Student: What is the target, and where is its site?

Tutor: It is a Cna B-type domain-containing protein from Streptococcus, possibly just one domain of it. The site spans several strands and their neighbouring loops.

Student: Here are the starting sequences.

Target: TKTWVNGKATDYKEVKLGLYVHKEGQTVADAKPVTGNYTPEVTESNGVYTYKWKNQLPERDVDGSKLVYSVRELEDQTGLPLKEGEKVKVGENNYLVSYNADKTQVTNTYEVPKTNVTAKKVWVGGQEHVRPTVYFKLYRTPEGGAIEEVVGVSQKEVPKTDGTIEWTDLPATDEHGVKYTYSVMEVDEEGNLIVDPIDGYTPAQTADLTVTNTYST

Binder, a 93-residue minibinder: GRRSREIANEVLRLFMELRPENQKKVLEKILDLLEEYLPADVIARLRREFEGKHSPNMILLEIIQAVAALPPDKRRYVYRRLISIIREFLASQ

Tutor: All structures and binding effects here are computed predictions, not experimental measurements. The starting binder has no reliable pose. Each trial is compared with the parent sequence, meaning the best design so far.

Student: How do L to I at position 61 and A to Q at position 69, both in the binder's fourth helix, alter recognition of the target?

Tutor: Predicted recognition improves, and both replacements are kept. A defined pose emerges, with I61 against the target's M185, L193 and Q205, while Q69 grazes P197 and T202. Branched, nonpolar isoleucine plausibly suits that largely greasy patch, but neither replacement can be credited alone.

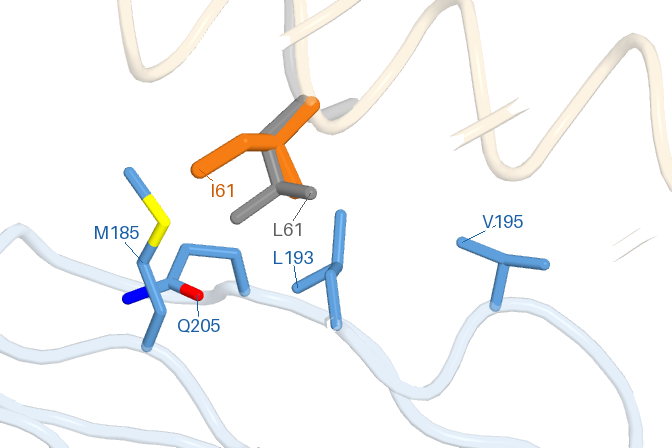
L to I at position 61 near target M185, L193 and Q205, with the old side chain gray, the new orange and target residues blue. Each close-up shows one of several predicted models, with close polar atoms joined by dashes; the text counts only contacts that most of the models share.

Student: Do N to Q at position 9 and M to S at position 16, in the first helix, make it bind better?

Tutor: No, predicted binding is far worse. In the parent sequence, N9 rests on the target's N192 and L193 and hydrogen-bonds to the L193 backbone, while M16 lies against Y139 and I147. With both replaced, the pose becomes uncertain, and either could be responsible.

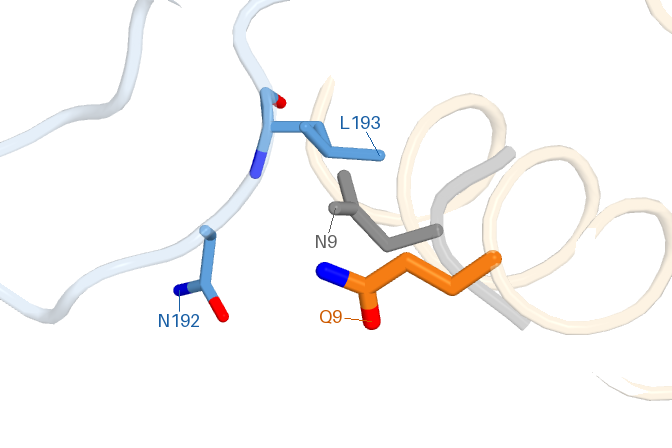
N to Q at position 9, with target N192 and L193.

Student: Hypothetically, would M to S at position 16 alone make binding worse or better?

Tutor: Far worse, the prediction says, again without a dependable pose. Small, polar serine presumably cannot cover the target's Y139 and I147 as methionine does. This replacement suffices for the damage, so the effect of glutamine at position 9 stays unknown.

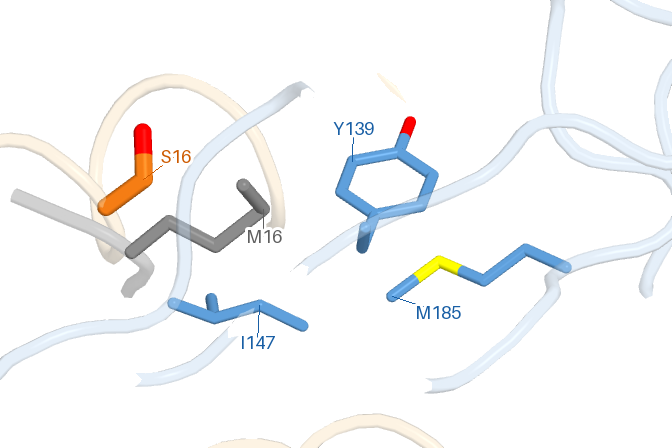
M to S at position 16, with target Y139, I147 and M185.

Student: How does Q to F at position 65, in the fourth helix, alter recognition?

Tutor: Predicted recognition worsens. Q65 lightly brushes the target's I194, V195 and P203 through Q205. Phenylalanine offers more nonpolar surface but no hydrogen bonding from its side chain. It leaves no trustworthy pose, so there are no new contacts to explain the loss.

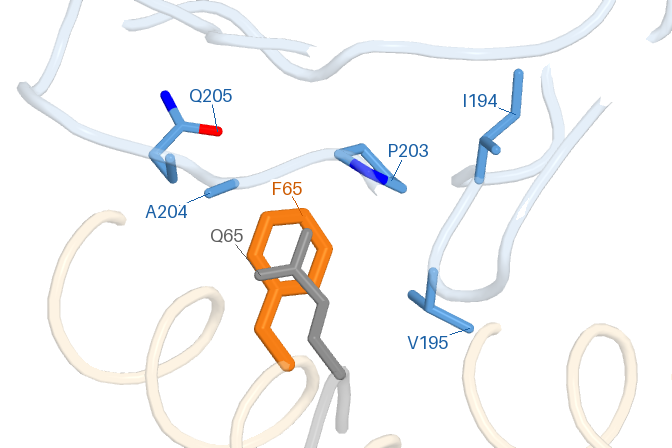
Q to F at position 65, with target I194, V195, P203, A204 and Q205.

Student: Does Q to L at position 23, in the second helix, help binding?

Tutor: Yes, predicted binding goes up, and L23 joins the parent sequence. Glutamine only skims the target's A146, whereas leucine settles against G145 and A146, small loop residues that probably favor a nonpolar neighbour. Elsewhere, the binder's R2 gains a salt bridge to E190, R5 meets I194 and L12 meets Y139, although N9 loses its hydrogen bond.

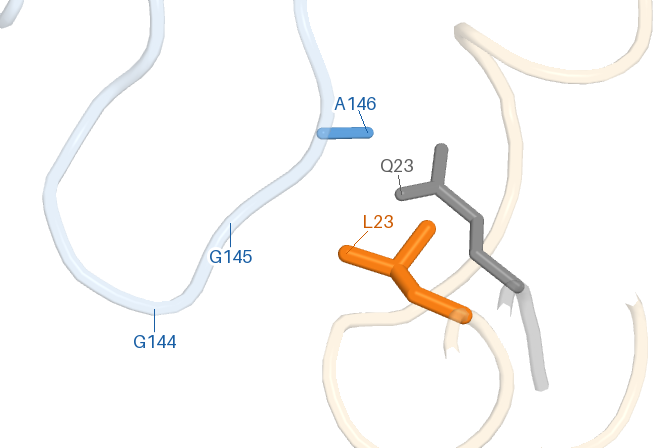
Q to L at position 23, with target G144, G145 and A146.

Student: Would R to E at position 5, in the first helix, with Q to D at position 65 be worse or better?

Tutor: Neither, by prediction, so the parent sequence stays. R5 forms salt bridges with the target's D188 and D196, whereas E5 touches L193 and puts a negative charge beside D188. D65, however, fits against A204 and Q205 and hydrogen-bonds to the Q205 backbone. Gains and losses may cancel.

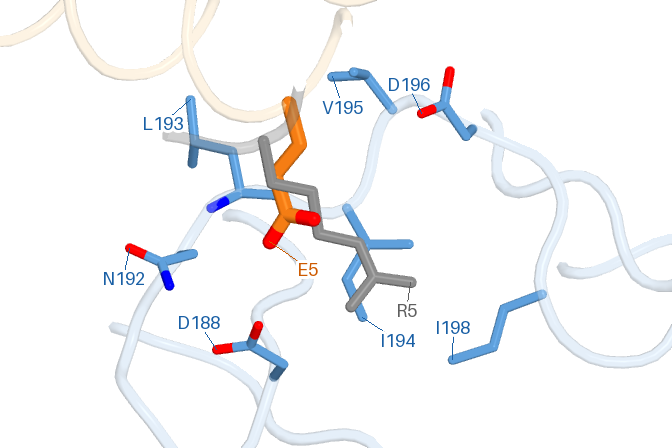
R to E at position 5, with target D188, L193, I194 and D196.

Student: How does Q to R at position 65 alter recognition?

Tutor: Predicted recognition is essentially unchanged. Arginine goes beyond glutamine's light touch, lying on the target's P203 and hydrogen-bonding to the I194 backbone. The binder's N9 regains its bond, but R2 loses its salt bridge and R5 leaves I194, which may offset the gains.

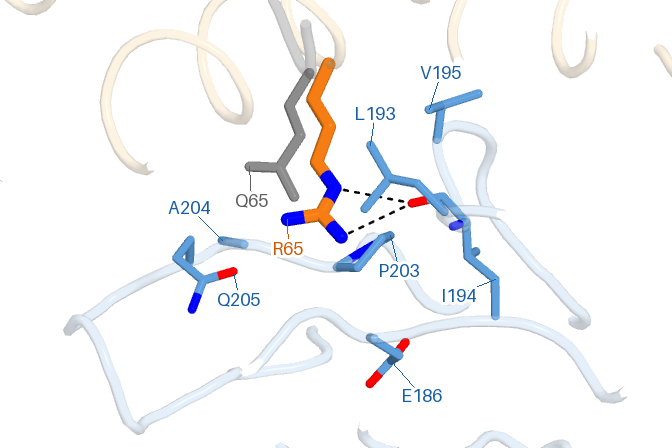
Q to R at position 65, with target I194, P203 and Q205.

Student: Do A to I at position 8, in the first helix, and I to A at position 61 improve binding?

Tutor: No, predicted binding is far worse, with no settled pose. In the parent sequence, A8 just reaches the target's V195 and I61 sits on M185. Extra bulk at position 8 could crowd the interface, or alanine at 61 could leave a gap, and this trial cannot separate the two.

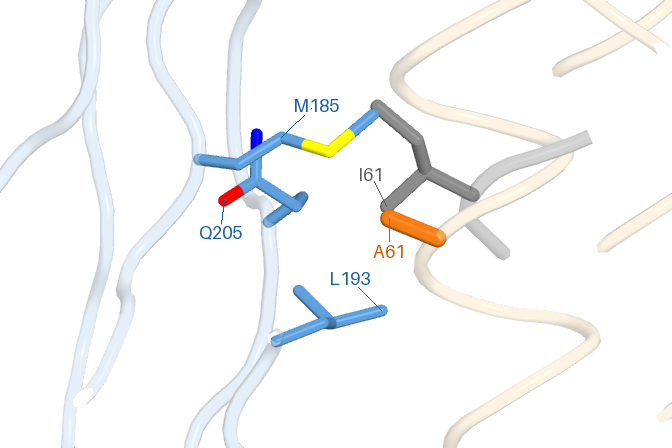
I to A at position 61, with target M185, L193 and Q205.

Student: Would M to R at position 16 with Q to Y at position 65 be worse or better?

Tutor: Far worse, according to the prediction. R16 makes a salt bridge with the target's E149 and still touches I147, but gives up methionine's contacts with Y139 and E148. Y65 lies against M185, A204 and Q205 and hydrogen-bonds to the E186 backbone. Losing nonpolar cover on Y139 may be costly, though the pair alone cannot establish that.

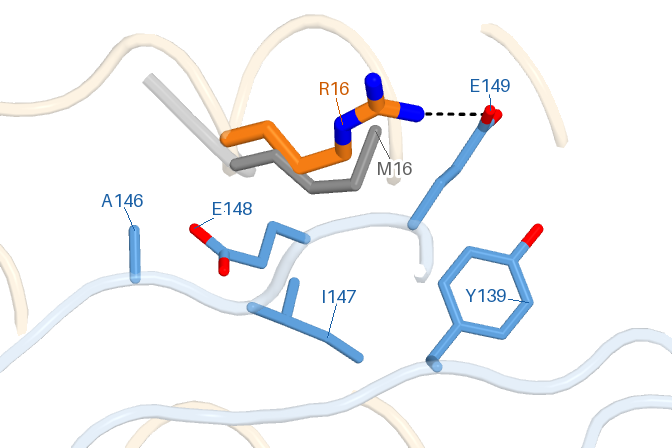
M to R at position 16, with target Y139, I147, E148 and E149.

Student: How does R to H at position 75, in the fifth helix, alter recognition?

Tutor: Predicted recognition stays about the same. R75 only grazes the target's D196, and the shorter histidine makes no lasting contact, so there is probably little to lose.

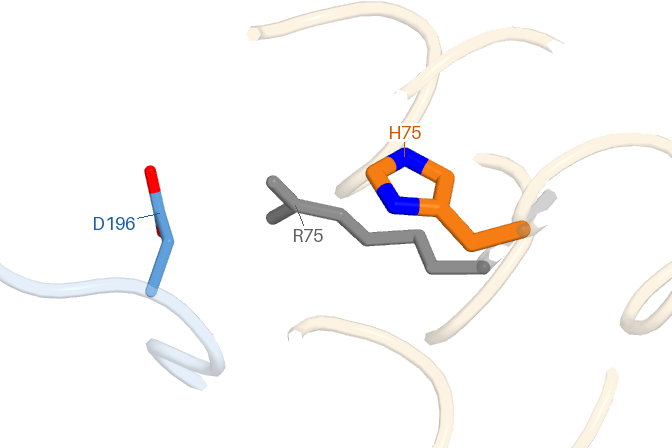
R to H at position 75, with target D196.

Student: Does Q to Y at position 65 on its own improve binding?

Tutor: Yes, predicted binding rises greatly, and Y65 enters the parent sequence. Where glutamine makes glancing contacts, tyrosine spreads across the target's M185, P203, A204 and Q205 and hydrogen-bonds to the E186 backbone. A ring combined with a hydroxyl seems to be what counts, since phenylalanine fares poorly, albeit in an earlier parent sequence. This also points to R16 as the liability when paired with Y65.

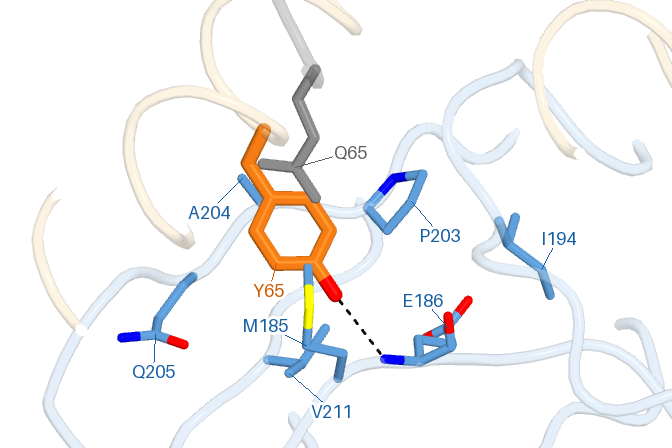
Q to Y at position 65, with target M185, E186, P203, A204 and Q205.

Student: Would M to S at position 16 with R to K at position 75 now be worse or better?

Tutor: Worse, in the prediction. M16 covers the target's Y139 and I147 through E149, while S16 hardly reaches A146 and I147. K75 keeps the hydrogen bond that R75 now makes to the V195 backbone, but loses its contact with D196. Serine is the likelier cause, given its earlier result alone.

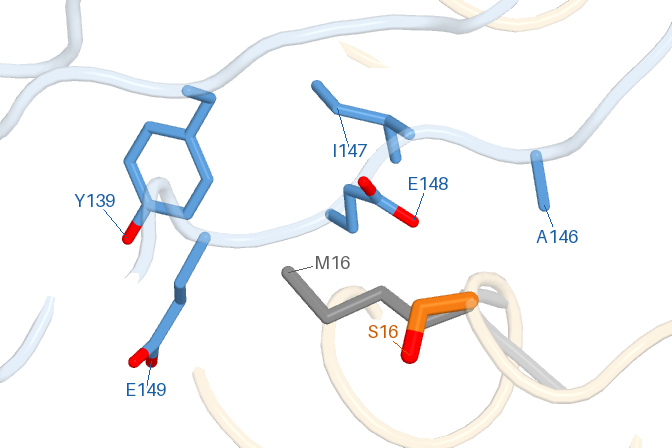
M to S at position 16, with target Y139, A146, I147, E148 and E149.

Student: How does V to T at position 42, in the third helix, alter recognition?

Tutor: Predicted recognition is about the same. The side chains are similar in shape, and neither makes persistent contact with the target.

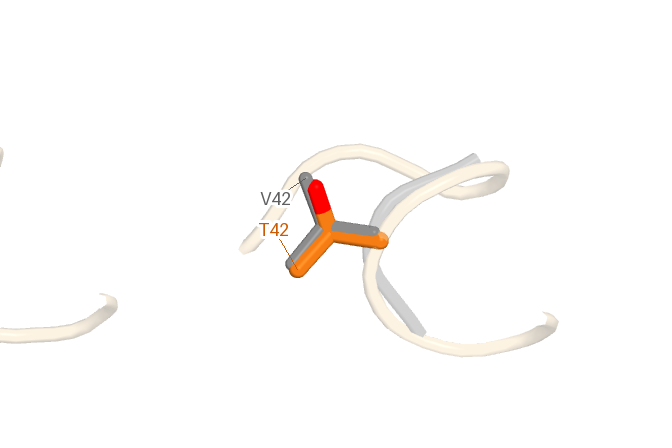
V to T at position 42, with no target residue close enough to draw.

Student: Does R to Q at position 5 improve binding?

Tutor: No, predicted binding stays about level, so R5 remains. Glutamine trades the salt bridges with the target's D188 and D196 for hydrogen bonds to D188 and the backbones of N192 and L193. The binder's R75 picks up a salt bridge with D196, although R2 loses its own with E190. Positive charge at position 5 appears dispensable.

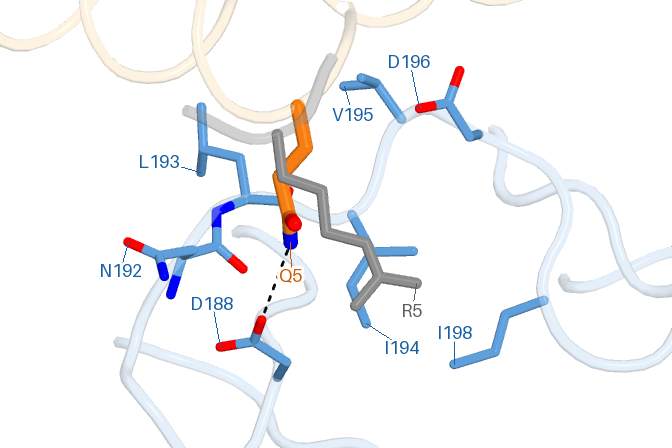
R to Q at position 5, with target D188, N192, L193 and D196.

Student: Would G to S at position 1, in the binder's opening loop, be worse or better?

Tutor: Worse, by prediction. Glycine scarcely touches the target's D196, and serine hydrogen-bonds to it through its own backbone. Yet the binder's R5 stops resting on D196, and L12 and I61 both lose I147. The new bond may come at the price of a poorer fit elsewhere.

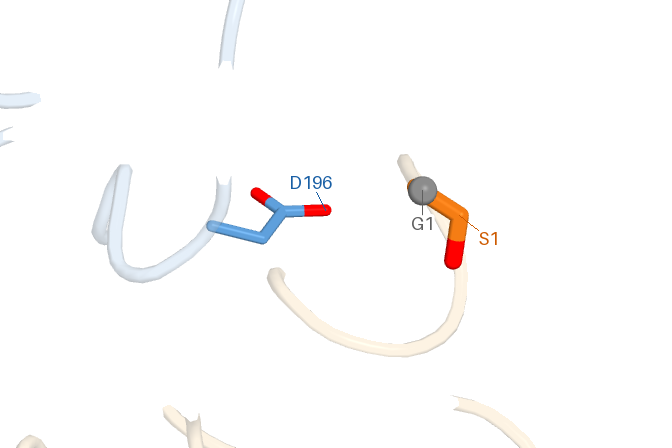
G to S at position 1, with target D196.

Student: How does Q to Y at position 69 alter recognition?

Tutor: Predicted recognition worsens. Q69 hydrogen-bonds to the backbone of the target's P203, whereas tyrosine finds no stable contact. The binder's L12 and I61 again lose I147, and its E6 approaches the like-charged E190. Glutamine's flexible amide probably reaches that backbone more easily than a rigid ring can.

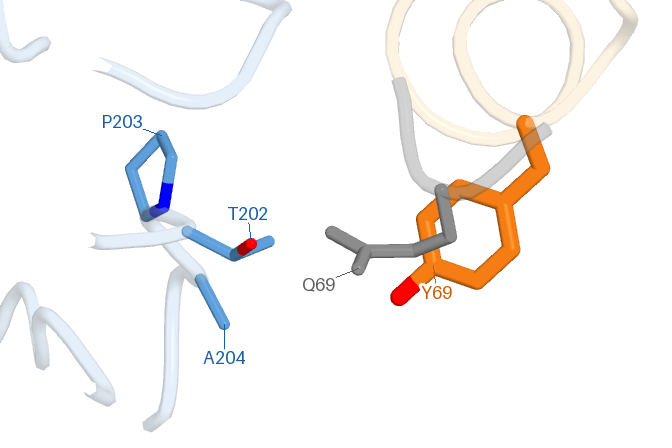
Q to Y at position 69, with target T202, P203 and A204.

Student: Which design is best overall?

Tutor: The one carrying L23, I61, Y65 and Q69. It is predicted to bind far better than the start, with a confidently modelled interface.

Its sequence is: GRRSREIANEVLRLFMELRPENLKKVLEKILDLLEEYLPADVIARLRREFEGKHSPNMILIEIIYAVAQLPPDKRRYVYRRLISIIREFLASQ

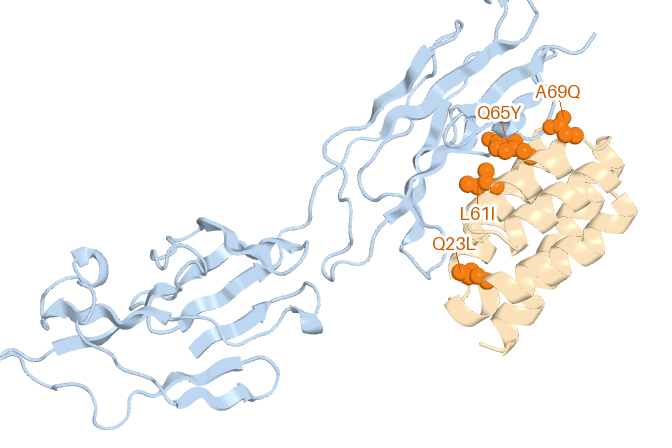
The final complex, with the target pale blue, the binder pale orange and side chains that differ from the start as orange spheres.

Student: What does this target want from a binder?

Tutor: The predictions favor a nonpolar core supplied by the first and fourth helices. The binder's L12 and M16 cover the target's Y139 and I147, I61 and I64 lie on M185, and L23 extends the contact to G145 and A146. Position 65 does best with tyrosine, which offers both a ring and a hydrogen bond.

Around that core, they favor polar side chains that reach the target's backbone: N9 to L193, N57 to G145 and I147, and Q69 to P203. The binder's R2 and R5 pair with acidic loop residues, though positions 5 and 75 tolerate some change.

They disfavor serine or arginine at position 16, phenylalanine at 65, tyrosine at 69, serine at 1, and isoleucine at 8 combined with alanine at 61. An added salt bridge or hydrogen bond seems a poor trade when it costs nonpolar contact with Y139 or I147.